# Designing a Minibinder Against a YunG Family Protein

The target is a YunG family protein from an unclassified *Bradyrhizobium*, and the binder is a small protein of 77 residues.

Target sequence: MSFDPDDVERTLQKVWSPSTARQWTERNPAAGQCNVTSLLIHELFGGELLKTPLPAGDHFYNRIDGKRYDFTARQFEQPIAYVDLPASRTEAELGATSDQLAELRDAFRRGHPAS

Starting design: MTLEEAEEKALKIKEKIAEELEDEEDAESIQIAYYTEINGKNVYALAVFKNGKIVEMIFILFDENGDYTIKRRKYER

Computed backbone of the complex, before any changes:
């Protein structure tokens, strides 16, 4: 699957739900979605998992072709100060159930035009 | 509390933690990794390094009155 960040972002905003993370709200659909989202993007497009430690927990996102992509950045009211630490799949999975990831994967495939 | 007051307090807290770490011999350095505002509160994140890697993050969360809490997160690798 080819990586188009604009299509990915548009698709994610449509498919995030309480089933992909319980923190979801209509006003903040990206809330709580960073674990499942970073895992799905890594699964679909490869690259590296990254994290920035925050007081509430580690925030996960991606590096693809050497560039940072944080598709859940909108959950924050202000930009965070990224430190781009390497992250493992195991670390990101601690905050995501297999059911949440499977739900996001399935919804993304239905909503993404090139899937 | 002003940004300058928060920074001065954060630097004093960093110095105190650095003295504790020297006594434990577990860490090589401690640095302010970032400053940010979360939910209207000033946050300083300190990174503790060993062998070029972060082994601990220490978050100083200031309230509007200049009181603070500290959260620590250790990494095993």
């Amino acid at each position: 699957m080819s990586f188009d960040p604009d299509d990915v972002e548009r698709t994610l905003q449509k498919v995030w739900s309480p089933s992909t993370a319980r923190q979801w709200t209509e006003r903040n659909p990206a809330a709580g979605q960073c674990n499942v989202t970073s895992l799905l993007i890594h699964e679909l497009f490869g690259g590296e998992l990254l994290k920035t430690p925050l007081p509430a927990g580690d925030h996960f996102y991606n590096r693809i072709d050497g560039k940072r992509y944080d598709f859940t950045a909108r959950q924050f009211e202000q930009p965070i100060a990224y430190v781009d630490l390497p992250a493992s799949r195991t670390e990101a999975e601690l905050g995501a159930t297999s059911d949440q990831l499977a739900e996001l994967r399935d919804a993304f495939r239905r909503g993404h035009p090139a899937s | 509390m002003t940004l300058e007051e928060a920074e001065e307090k954060a630097l004093k807290i960093k110095e105190k933690i650095a003295e504790e770490l020297e006594d434990e011999e577990d860490a090589e350095s401690i640095q302010i990794a970032y400053y940010t505002e979360i939910n209207g509160k000033n946050v300083y994140a300190l990174a503790v390094f060993k062998n070029g890697k972060i082994v601990e993050m220490i978050f100083i969360l200031f309230d509007e009155n200049g009181d603070y809490t500290i959260k620590r997160r250790k990494y095993e690798r």

Everything you will hear about structure and binding comes from computed models; none of it was measured in a laboratory.

## Strand 1 beside P53 and A81

We began with the double mutant Y34Q/F59W. In this variant, recognition of the target was predicted to be far poorer than in the starting design, which was then the best design so far. In that design, Y34 on the binder's strand 1 used its side chain to hydrogen-bond to the backbone of the target's P53, and it also rested against the target's A81. F59, on strand 3, lay against the target's P53, L54 and P55. The model could not place either new side chain reliably. Glutamine is polar but has no aromatic ring, so it was probably a poor stand-in for tyrosine. Still, the two mutations came together, and neither can be blamed alone. The starting design stayed in place.

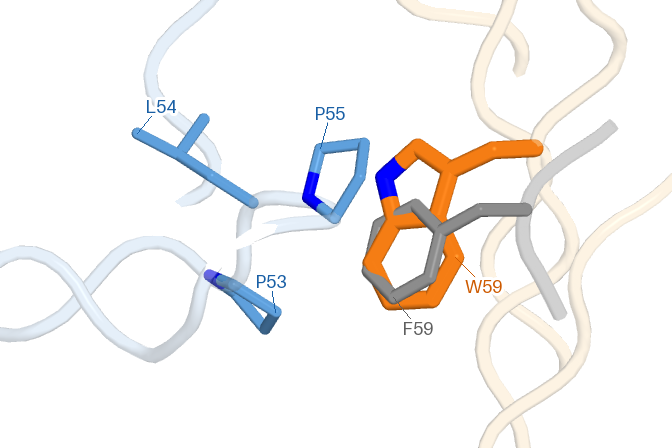
Close-up of F59W near the target's P53, L54 and P55, with the old side chain in gray, the new one in orange and the target's residues in blue. In every panel, a dashed line is a polar contact in that particular model; only those that persist from model to model count as bonds in the text.

Next came Y34L/Y35A. As far as binding the target goes, this pair was predicted to be strongly detrimental. Y34 had the same two jobs as before, while its neighbor Y35 made only slight contact with the target's A81. Neither replacement could be positioned with any certainty. Leucine is apolar and cannot form a hydrogen bond through its side chain, so the link to P53 was likely lost. Y35A also removed a large side chain, and its share of the damage is unknown. The starting design was kept.

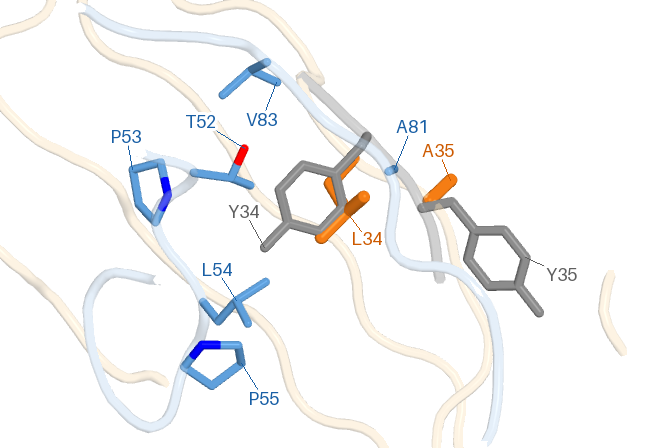
Close-up of Y34L and Y35A, laid onto the earlier design's pose, with the target's T52, P53, L54, P55, A81 and V83.

## Strand 4 beside G57 and D58

What was modeled in the third mutant was Y35F/R73Q, and it appeared to impair binding to the target, though less severely than the first two. R73, on the binder's strand 4, was a busy residue. Its side chain hydrogen-bonded to the backbone of the target's L54 and P55, lay against G57 and formed a salt bridge with D58. The model gave no dependable position for Q73 or F35. Glutamine carries no charge, so it could not have kept the salt bridge, and that is a reasonable explanation for the loss. Y35F changed a residue with little contact to lose, but it was not tested separately. We stayed with the starting design.

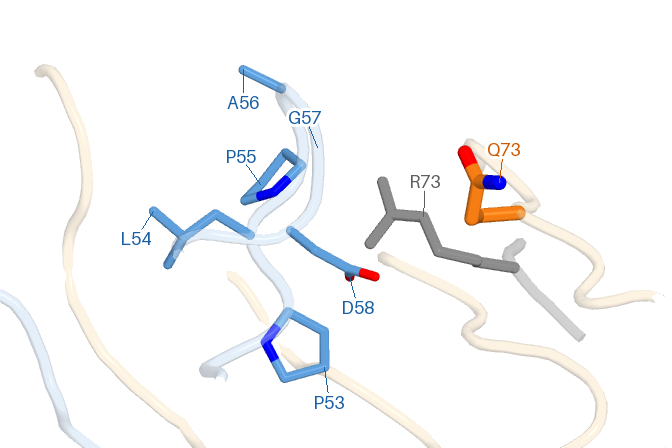
Close-up of R73Q near the target's P53, L54, P55, A56, G57 and D58.

## Strands 1 and 3 together

The triple mutant I32L/Y34Q/F59W was, by prediction, a large loss for binding. You will recognize two of its mutations from the first mutant. The addition, I32L, sat on strand 1 at a position with no lasting contact to the target. Y34 and F59 again started from their contacts with P53, A81 and the P53–P55 stretch, and again the new side chains had no trustworthy placement. Since I32 did not touch the target, the cause probably lay within the familiar pair, where glutamine lacked tyrosine's ring. That does not tell us how the two shared the blame. The starting design remained the best.

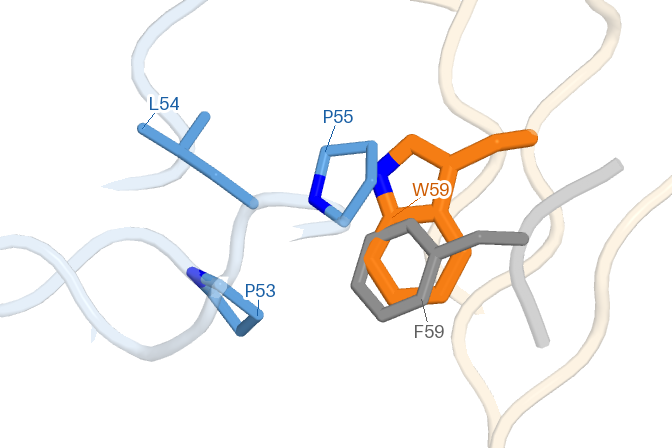
Close-up of F59W near the target's P53, L54 and P55, from the mutant that also carried I32L and Y34Q.

In the A33M/Y34L/F59M variant, recognition of the target was predicted to be far poorer than in the best design so far. A33, on strand 1, had only grazed the target's V83. Y34 and F59 had their usual partners. None of the three new side chains settled into a reliable position, so we cannot say whether M33 reached V83. Two losses were plain from the chemistry: leucine could not supply Y34's side-chain hydrogen bond, and methionine is not aromatic as F59 was. Either may have contributed, and the mutant does not separate them. It was not carried forward.

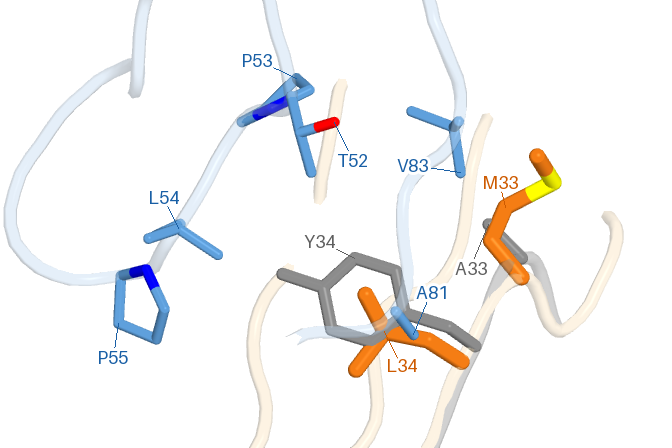
Close-up of Y34L and A33M, laid onto the earlier design's pose, with the target's T52, P53, L54, P55, A81 and V83.

Then we looked at I32L/Y34Q/I38L. As far as binding the target goes, this combination was predicted to be highly detrimental. Here F59 was left alone. I38, on strand 1, rested against the target's P55, and leucine is an apolar residue of the same size, so I38L was a mild change on paper. I32 had no contact to lose. That leaves Y34Q as the likeliest culprit, by inference only, because the model offered no firm placement for any of the three. The starting design stood.

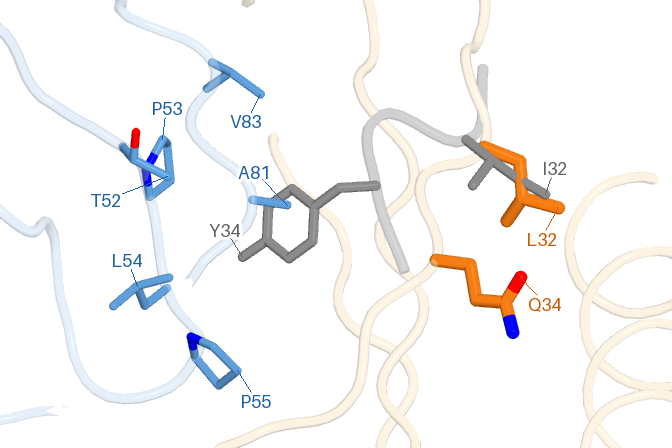
Close-up of Y34Q and I32L, laid onto the earlier design's pose, with the target's T52, P53, L54, P55, A81 and V83.

## Strands 3 and 4 around P55

What was modeled next was Y34F/F59Y/K71M, and it appeared to impair binding to the target badly. This is an instructive set, because phenylalanine keeps tyrosine's ring and loses only its hydroxyl. Without that hydroxyl, F34 could not make the side-chain hydrogen bond to P53's backbone. K71, on strand 4, had used its side chain to hydrogen-bond to the backbone of P55, and methionine cannot replace that either. Losing one or both of these polar links may explain the result. F59Y added a hydroxyl beside the prolines, with an effect we cannot isolate. No reliable contacts emerged for the new residues, and the starting design was retained.

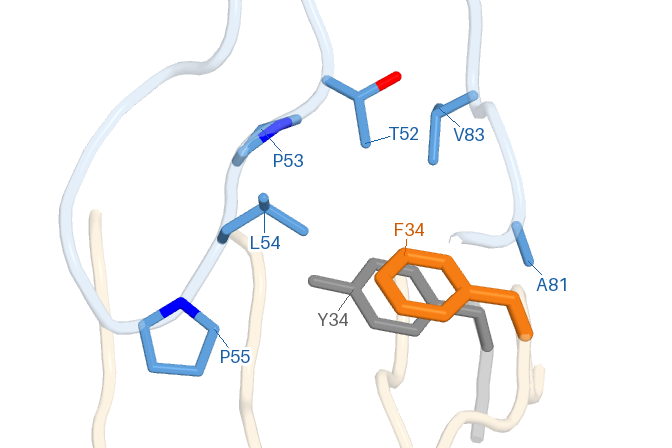
Close-up of Y34F near the target's T52, P53, L54, P55, A81 and V83.

The mutant F59W/K71E/Y75P was predicted to be a large loss for binding. This time Y34 was untouched. K71 had its hydrogen bond to P55's backbone, and Y75, also on strand 4, lay against the target's P53 and D58 while hydrogen-bonding to D58. The model could not fix the new side chains in place. Proline has neither tyrosine's ring nor its hydroxyl, so Y75's contacts were probably given up. K71E also swapped a positive charge for a negative one, and F59W came along too, so the damage cannot be divided among them. We kept the starting design.

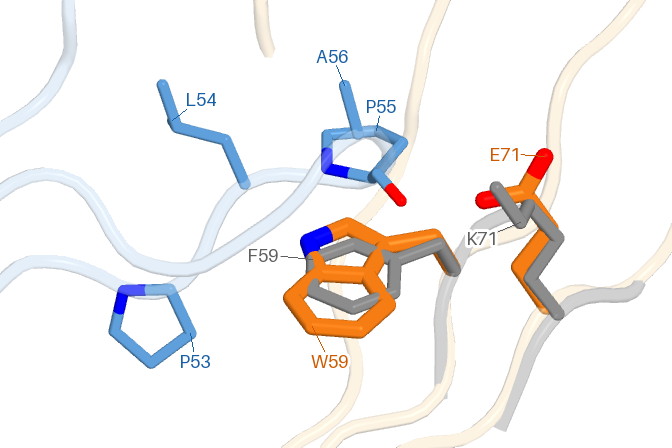
Close-up of F59W and K71E, laid onto the earlier design's pose, with the target's P53, L54, P55 and A56.

In the Y34I/F59L/R73L variant, recognition of the target was predicted to be far poorer than in the best design so far. Three of the busiest positions changed at once, and all three became aliphatic. The tyrosine's hydrogen bond to P53, the phenylalanine's contact with P53–P55 and the arginine's links to L54, P55, G57 and D58 were all at stake. No new contacts could be read with assurance. An uncharged leucine could not keep the salt bridge with D58, which likely hurt, but the other two changes are just as open to suspicion. The starting design held its place.

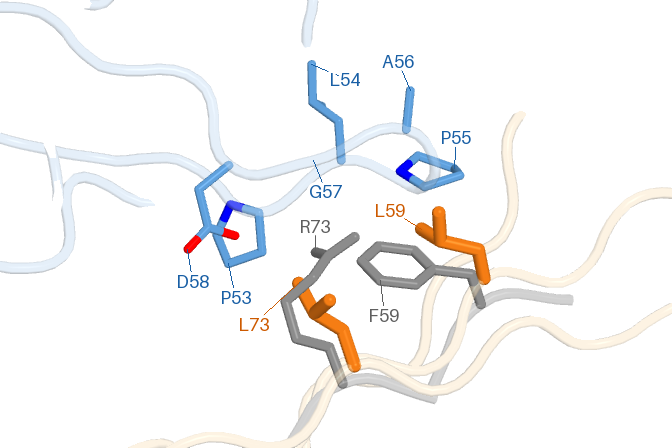
Close-up of R73L and F59L, laid onto the earlier design's pose, with the target's P53, L54, P55, A56, G57 and D58.

Next was E37R/L61E/R73T. As far as binding the target goes, it was predicted to be severely detrimental. E37, on strand 1, had touched the target's Q78 only lightly. L61, on strand 3, had lain against P55, and R73 had its full set of partners. The replacements had no well-defined positions. Threonine is small and uncharged, so it could not have kept R73's salt bridge, which is probably part of the story. L61E also put a charge where an apolar side chain had met a proline. The mutant does not tell us which mattered more, and the starting design was still the one to beat.

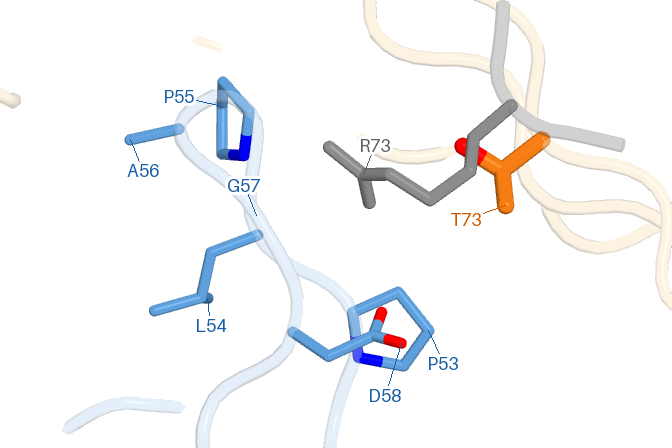
Close-up of R73T near the target's P53, L54, P55, A56, G57 and D58.

## The aromatic at 59 and the apolar side chains around it

What was modeled now was A33M/F59W, and it appeared to enhance binding to the target. M33 rested against V83, where alanine had only grazed it, and W59 kept the contacts of F59 with P53, L54 and P55. Elsewhere, K71 gained contact with P55, while I54 on strand 3 lost its contact with L85. The likely reason is size: both new side chains are larger and could cover more of the target's apolar surface. The two were not separated, so they share the credit. This mutant became the best design so far, and both mutations were carried forward.

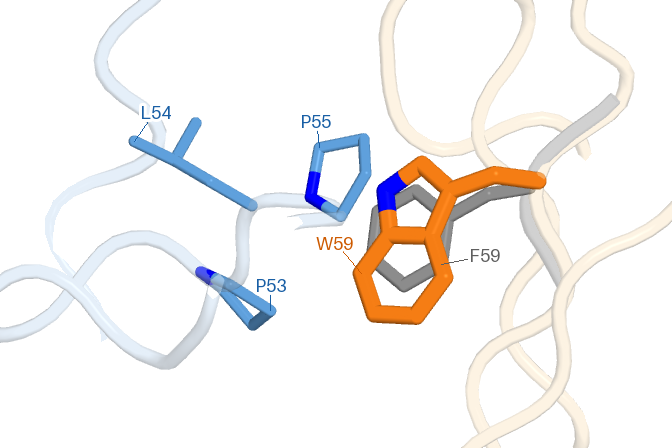
Close-up of F59W near the target's P53, L54 and P55, from the mutant that also carried A33M.

On that new background, M57Y/L61G/R73K was predicted to be a large loss for binding. M57, on strand 3, had rested against P53. L61 by now only brushed P55, and R73 kept its contacts with L54, P55, G57 and D58. Once more, the new side chains could not be placed dependably. R73K is the interesting one, because lysine keeps the positive charge. Perhaps charge alone was not enough to replace arginine there, but M57Y and L61G changed two neighboring contacts at the same time. The A33M/F59W design remained the best.

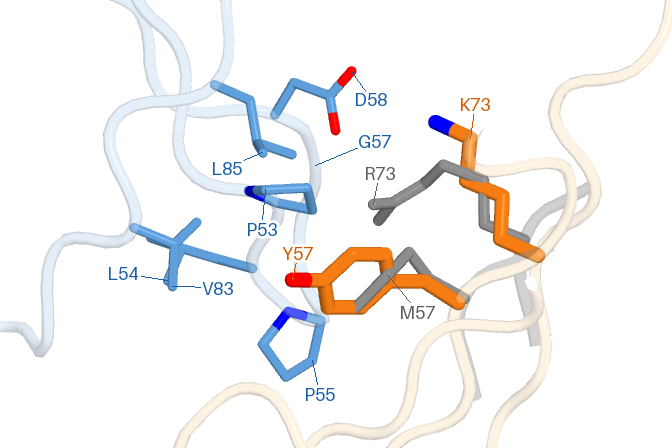
Close-up of R73K and M57Y near the target's P53, L54, P55, G57, D58, V83 and L85.

## The edge of the interface

In the L3K/S29T/E37K variant, recognition of the target was predicted to be improved over the best design so far. L3, on helix 1, and S29, on strand 1, had no lasting contact with the target before or after. E37 had a faint contact with Q78, and K37 had none. The one gain was at a distance, where I54 again rested against L85. These contacts do not really explain the improvement, and I would rather say so than invent a reason. All three mutations were carried forward as a group.

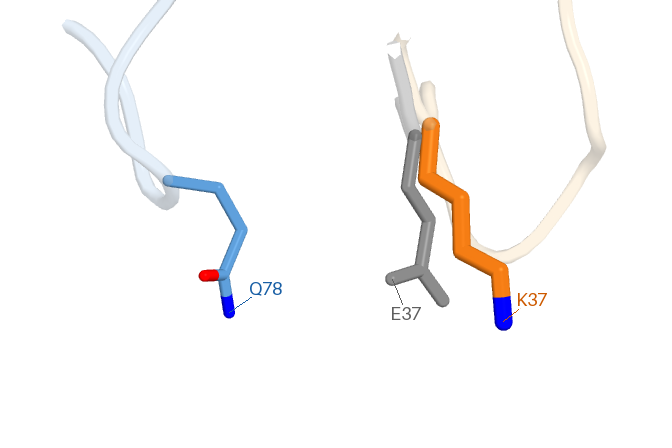
Close-up of E37K near the target's Q78.

Then came I32L/I70L. As far as binding the target goes, this pair was predicted to be neutral. I32 on strand 1 and I70 on strand 4 made no lasting contact with the target, and neither did the leucines that replaced them. Swapping one apolar residue for another of equal size, away from the target, would plausibly change little. The pair was not adopted, and the best design so far still had isoleucine at both positions.

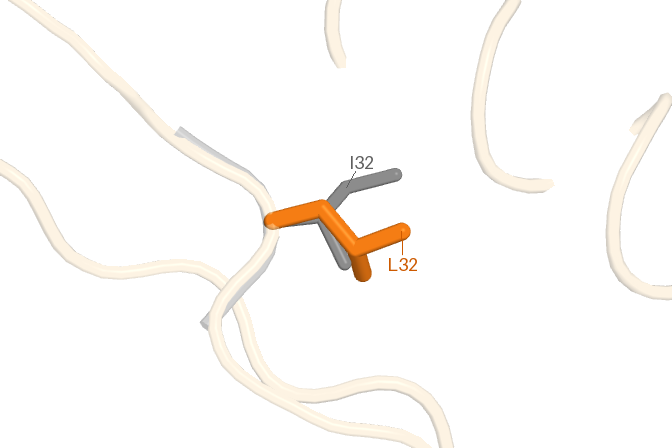
Close-up of I32L, where no target residue is close enough to be drawn.

## Back to the tyrosine on strand 1

What was modeled next was K14M/Y34Q, and it appeared to impair binding to the target severely. This time the model did give a readable answer. In the best design so far, Y34 touched V83 as well as A81 and kept its hydrogen bond to P53's backbone. Q34 had only a faint contact with A81. The binder also shifted on the target: R73 lost its contact with G57, and Y75 lost both its contact and its hydrogen bond with D58. K14, on helix 1, did not touch the target before or after mutation, so Y34Q is the likelier cause. Glutamine's missing ring fits that picture. The mutant was dropped.

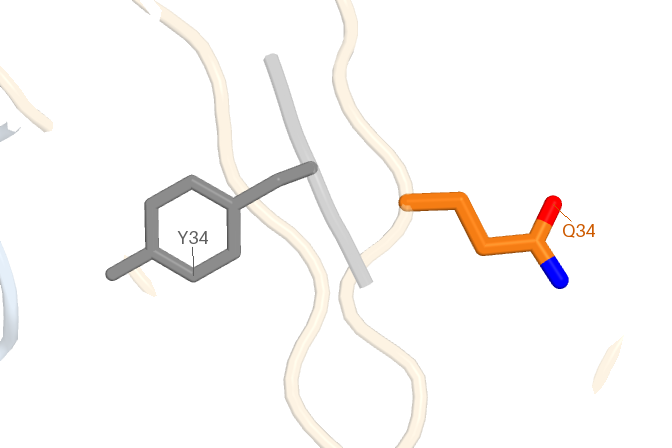
Close-up of Y34Q, with the old binder laid onto the new pose and no target residue close enough to be drawn.

The triple mutant Y34Q/T36M/T69S was predicted to be a large loss for binding. T36, on strand 1, had brushed the target's P79, and T69, on strand 4, had no lasting contact. Y34 again had the most to lose, with P53, A81 and V83 as partners. The model did not give firm positions for the replacements. Losing the tyrosine's ring is again the most economical explanation, although T36M and T69S were not tested apart from it here. The best design so far was unchanged.

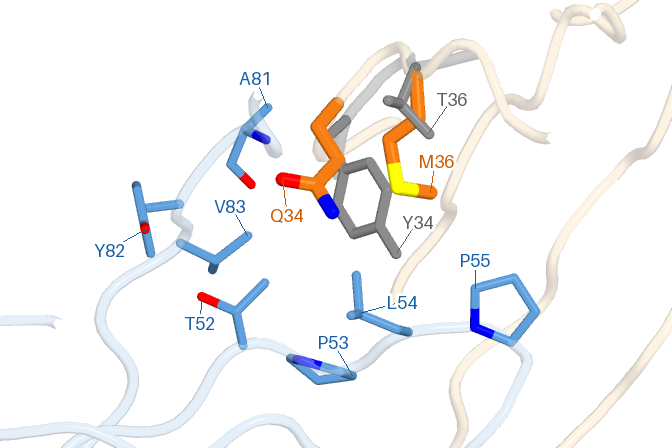
Close-up of Y34Q and T36M near the target's T52, P53, L54, P55, A81, Y82 and V83.

In the Y34Q/F49L variant, recognition of the target was predicted to be far poorer than in the best design so far. F49, on strand 2, made no lasting contact with the target, whereas Y34 held its three partners. Neither new side chain was placed reliably. The same inference about the missing ring applies, with one caution: F49L replaced an aromatic residue within the binder, and its effect was not isolated. It was not carried forward.

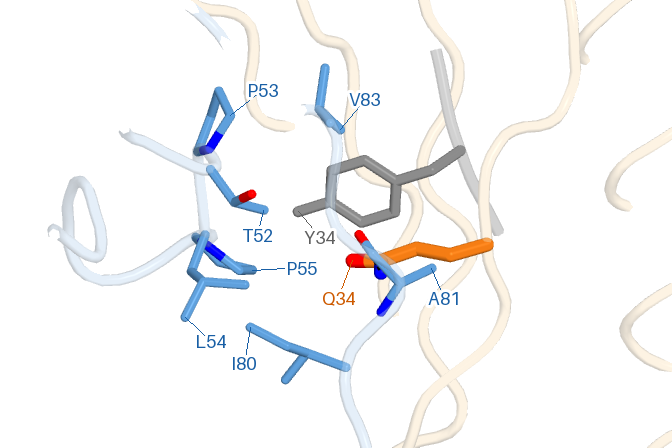
Close-up of Y34Q near the target's T52, P53, L54, P55, I80, A81 and V83.

## Strand 1 beside I80

Now consider A27G/I32L/T36M. As far as binding the target goes, this set was predicted to be beneficial. A27, in a loop, and I32, on strand 1, made no lasting contact with the target before or after. The visible change was at position 36, where threonine had only brushed P79 and methionine now lay against I80. Methionine is larger and less polar than threonine, which probably suits an isoleucine partner. I32L had looked neutral when paired with I70L, which also points toward T36M, but A27G was never isolated. All three mutations were carried forward.

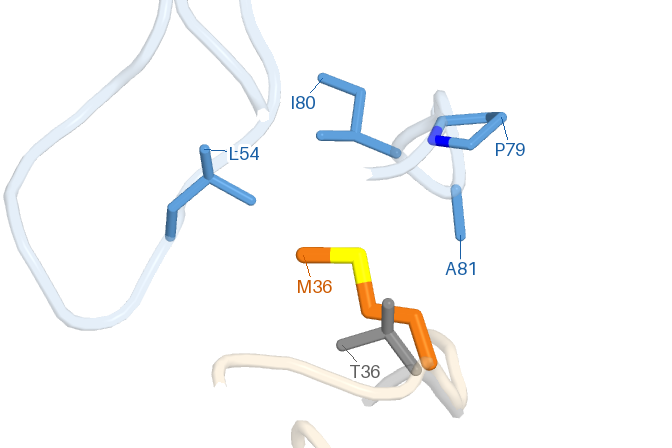
Close-up of T36M near the target's L54, P79, I80 and A81.

That mutant was the overall best, and it was predicted to bind far better than the starting design. It carried L3K, A27G, S29T, I32L, A33M, T36M, E37K and F59W.

Best design: MTKEEAEEKALKIKEKIAEELEDEEDGETIQLMYYMKINGKNVYALAVFKNGKIVEMIWILFDENGDYTIKRRKYER

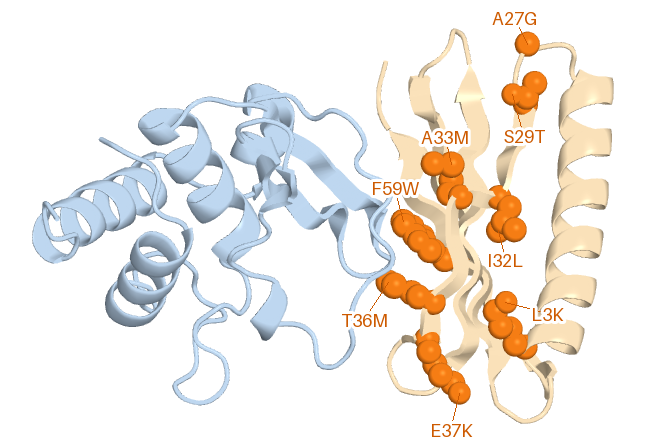
The whole final complex, with the target in pale blue, the binder in pale orange and the side chains that differ from the start shown as orange spheres.

## What this target wants from a binder

The predictions favor a binder that keeps polar anchors around an apolar center. On strand 1, they favor tyrosine at 34, which combines a ring for A81 and V83 with a side-chain hydrogen bond to P53's backbone. Glutamine, leucine, isoleucine and phenylalanine all appeared in poorly ranked mutants, though always with other mutations.

On strand 4, arginine at 73 is favored for its links to L54, P55, G57 and D58. Glutamine, leucine, threonine and lysine all came with losses, again in combination. Lysine at 71 and tyrosine at 75 also look worth keeping, for P55 and D58 respectively, on thinner evidence.

Between these anchors, apolar side chains suit the surface. Tryptophan at 59 sat well against P53, L54 and P55 when paired with A33M, but it could not rescue mutants that altered Y34, or K71 and Y75. Methionine fits beside V83 at 33 and beside I80 at 36, provided Y34 is intact. Apolar residues at 38, 54 and 57 complete the contact with P55, L85 and P53. At 61, a charge or a bare glycine is best avoided, with the caution that both were tested alongside changes at R73.

Finally, every mutant combined at least two mutations, so these are lessons about sets more than single residues. The helpful group L3K/S29T/E37K is a reminder that a predicted gain can lie outside what the contacts explain.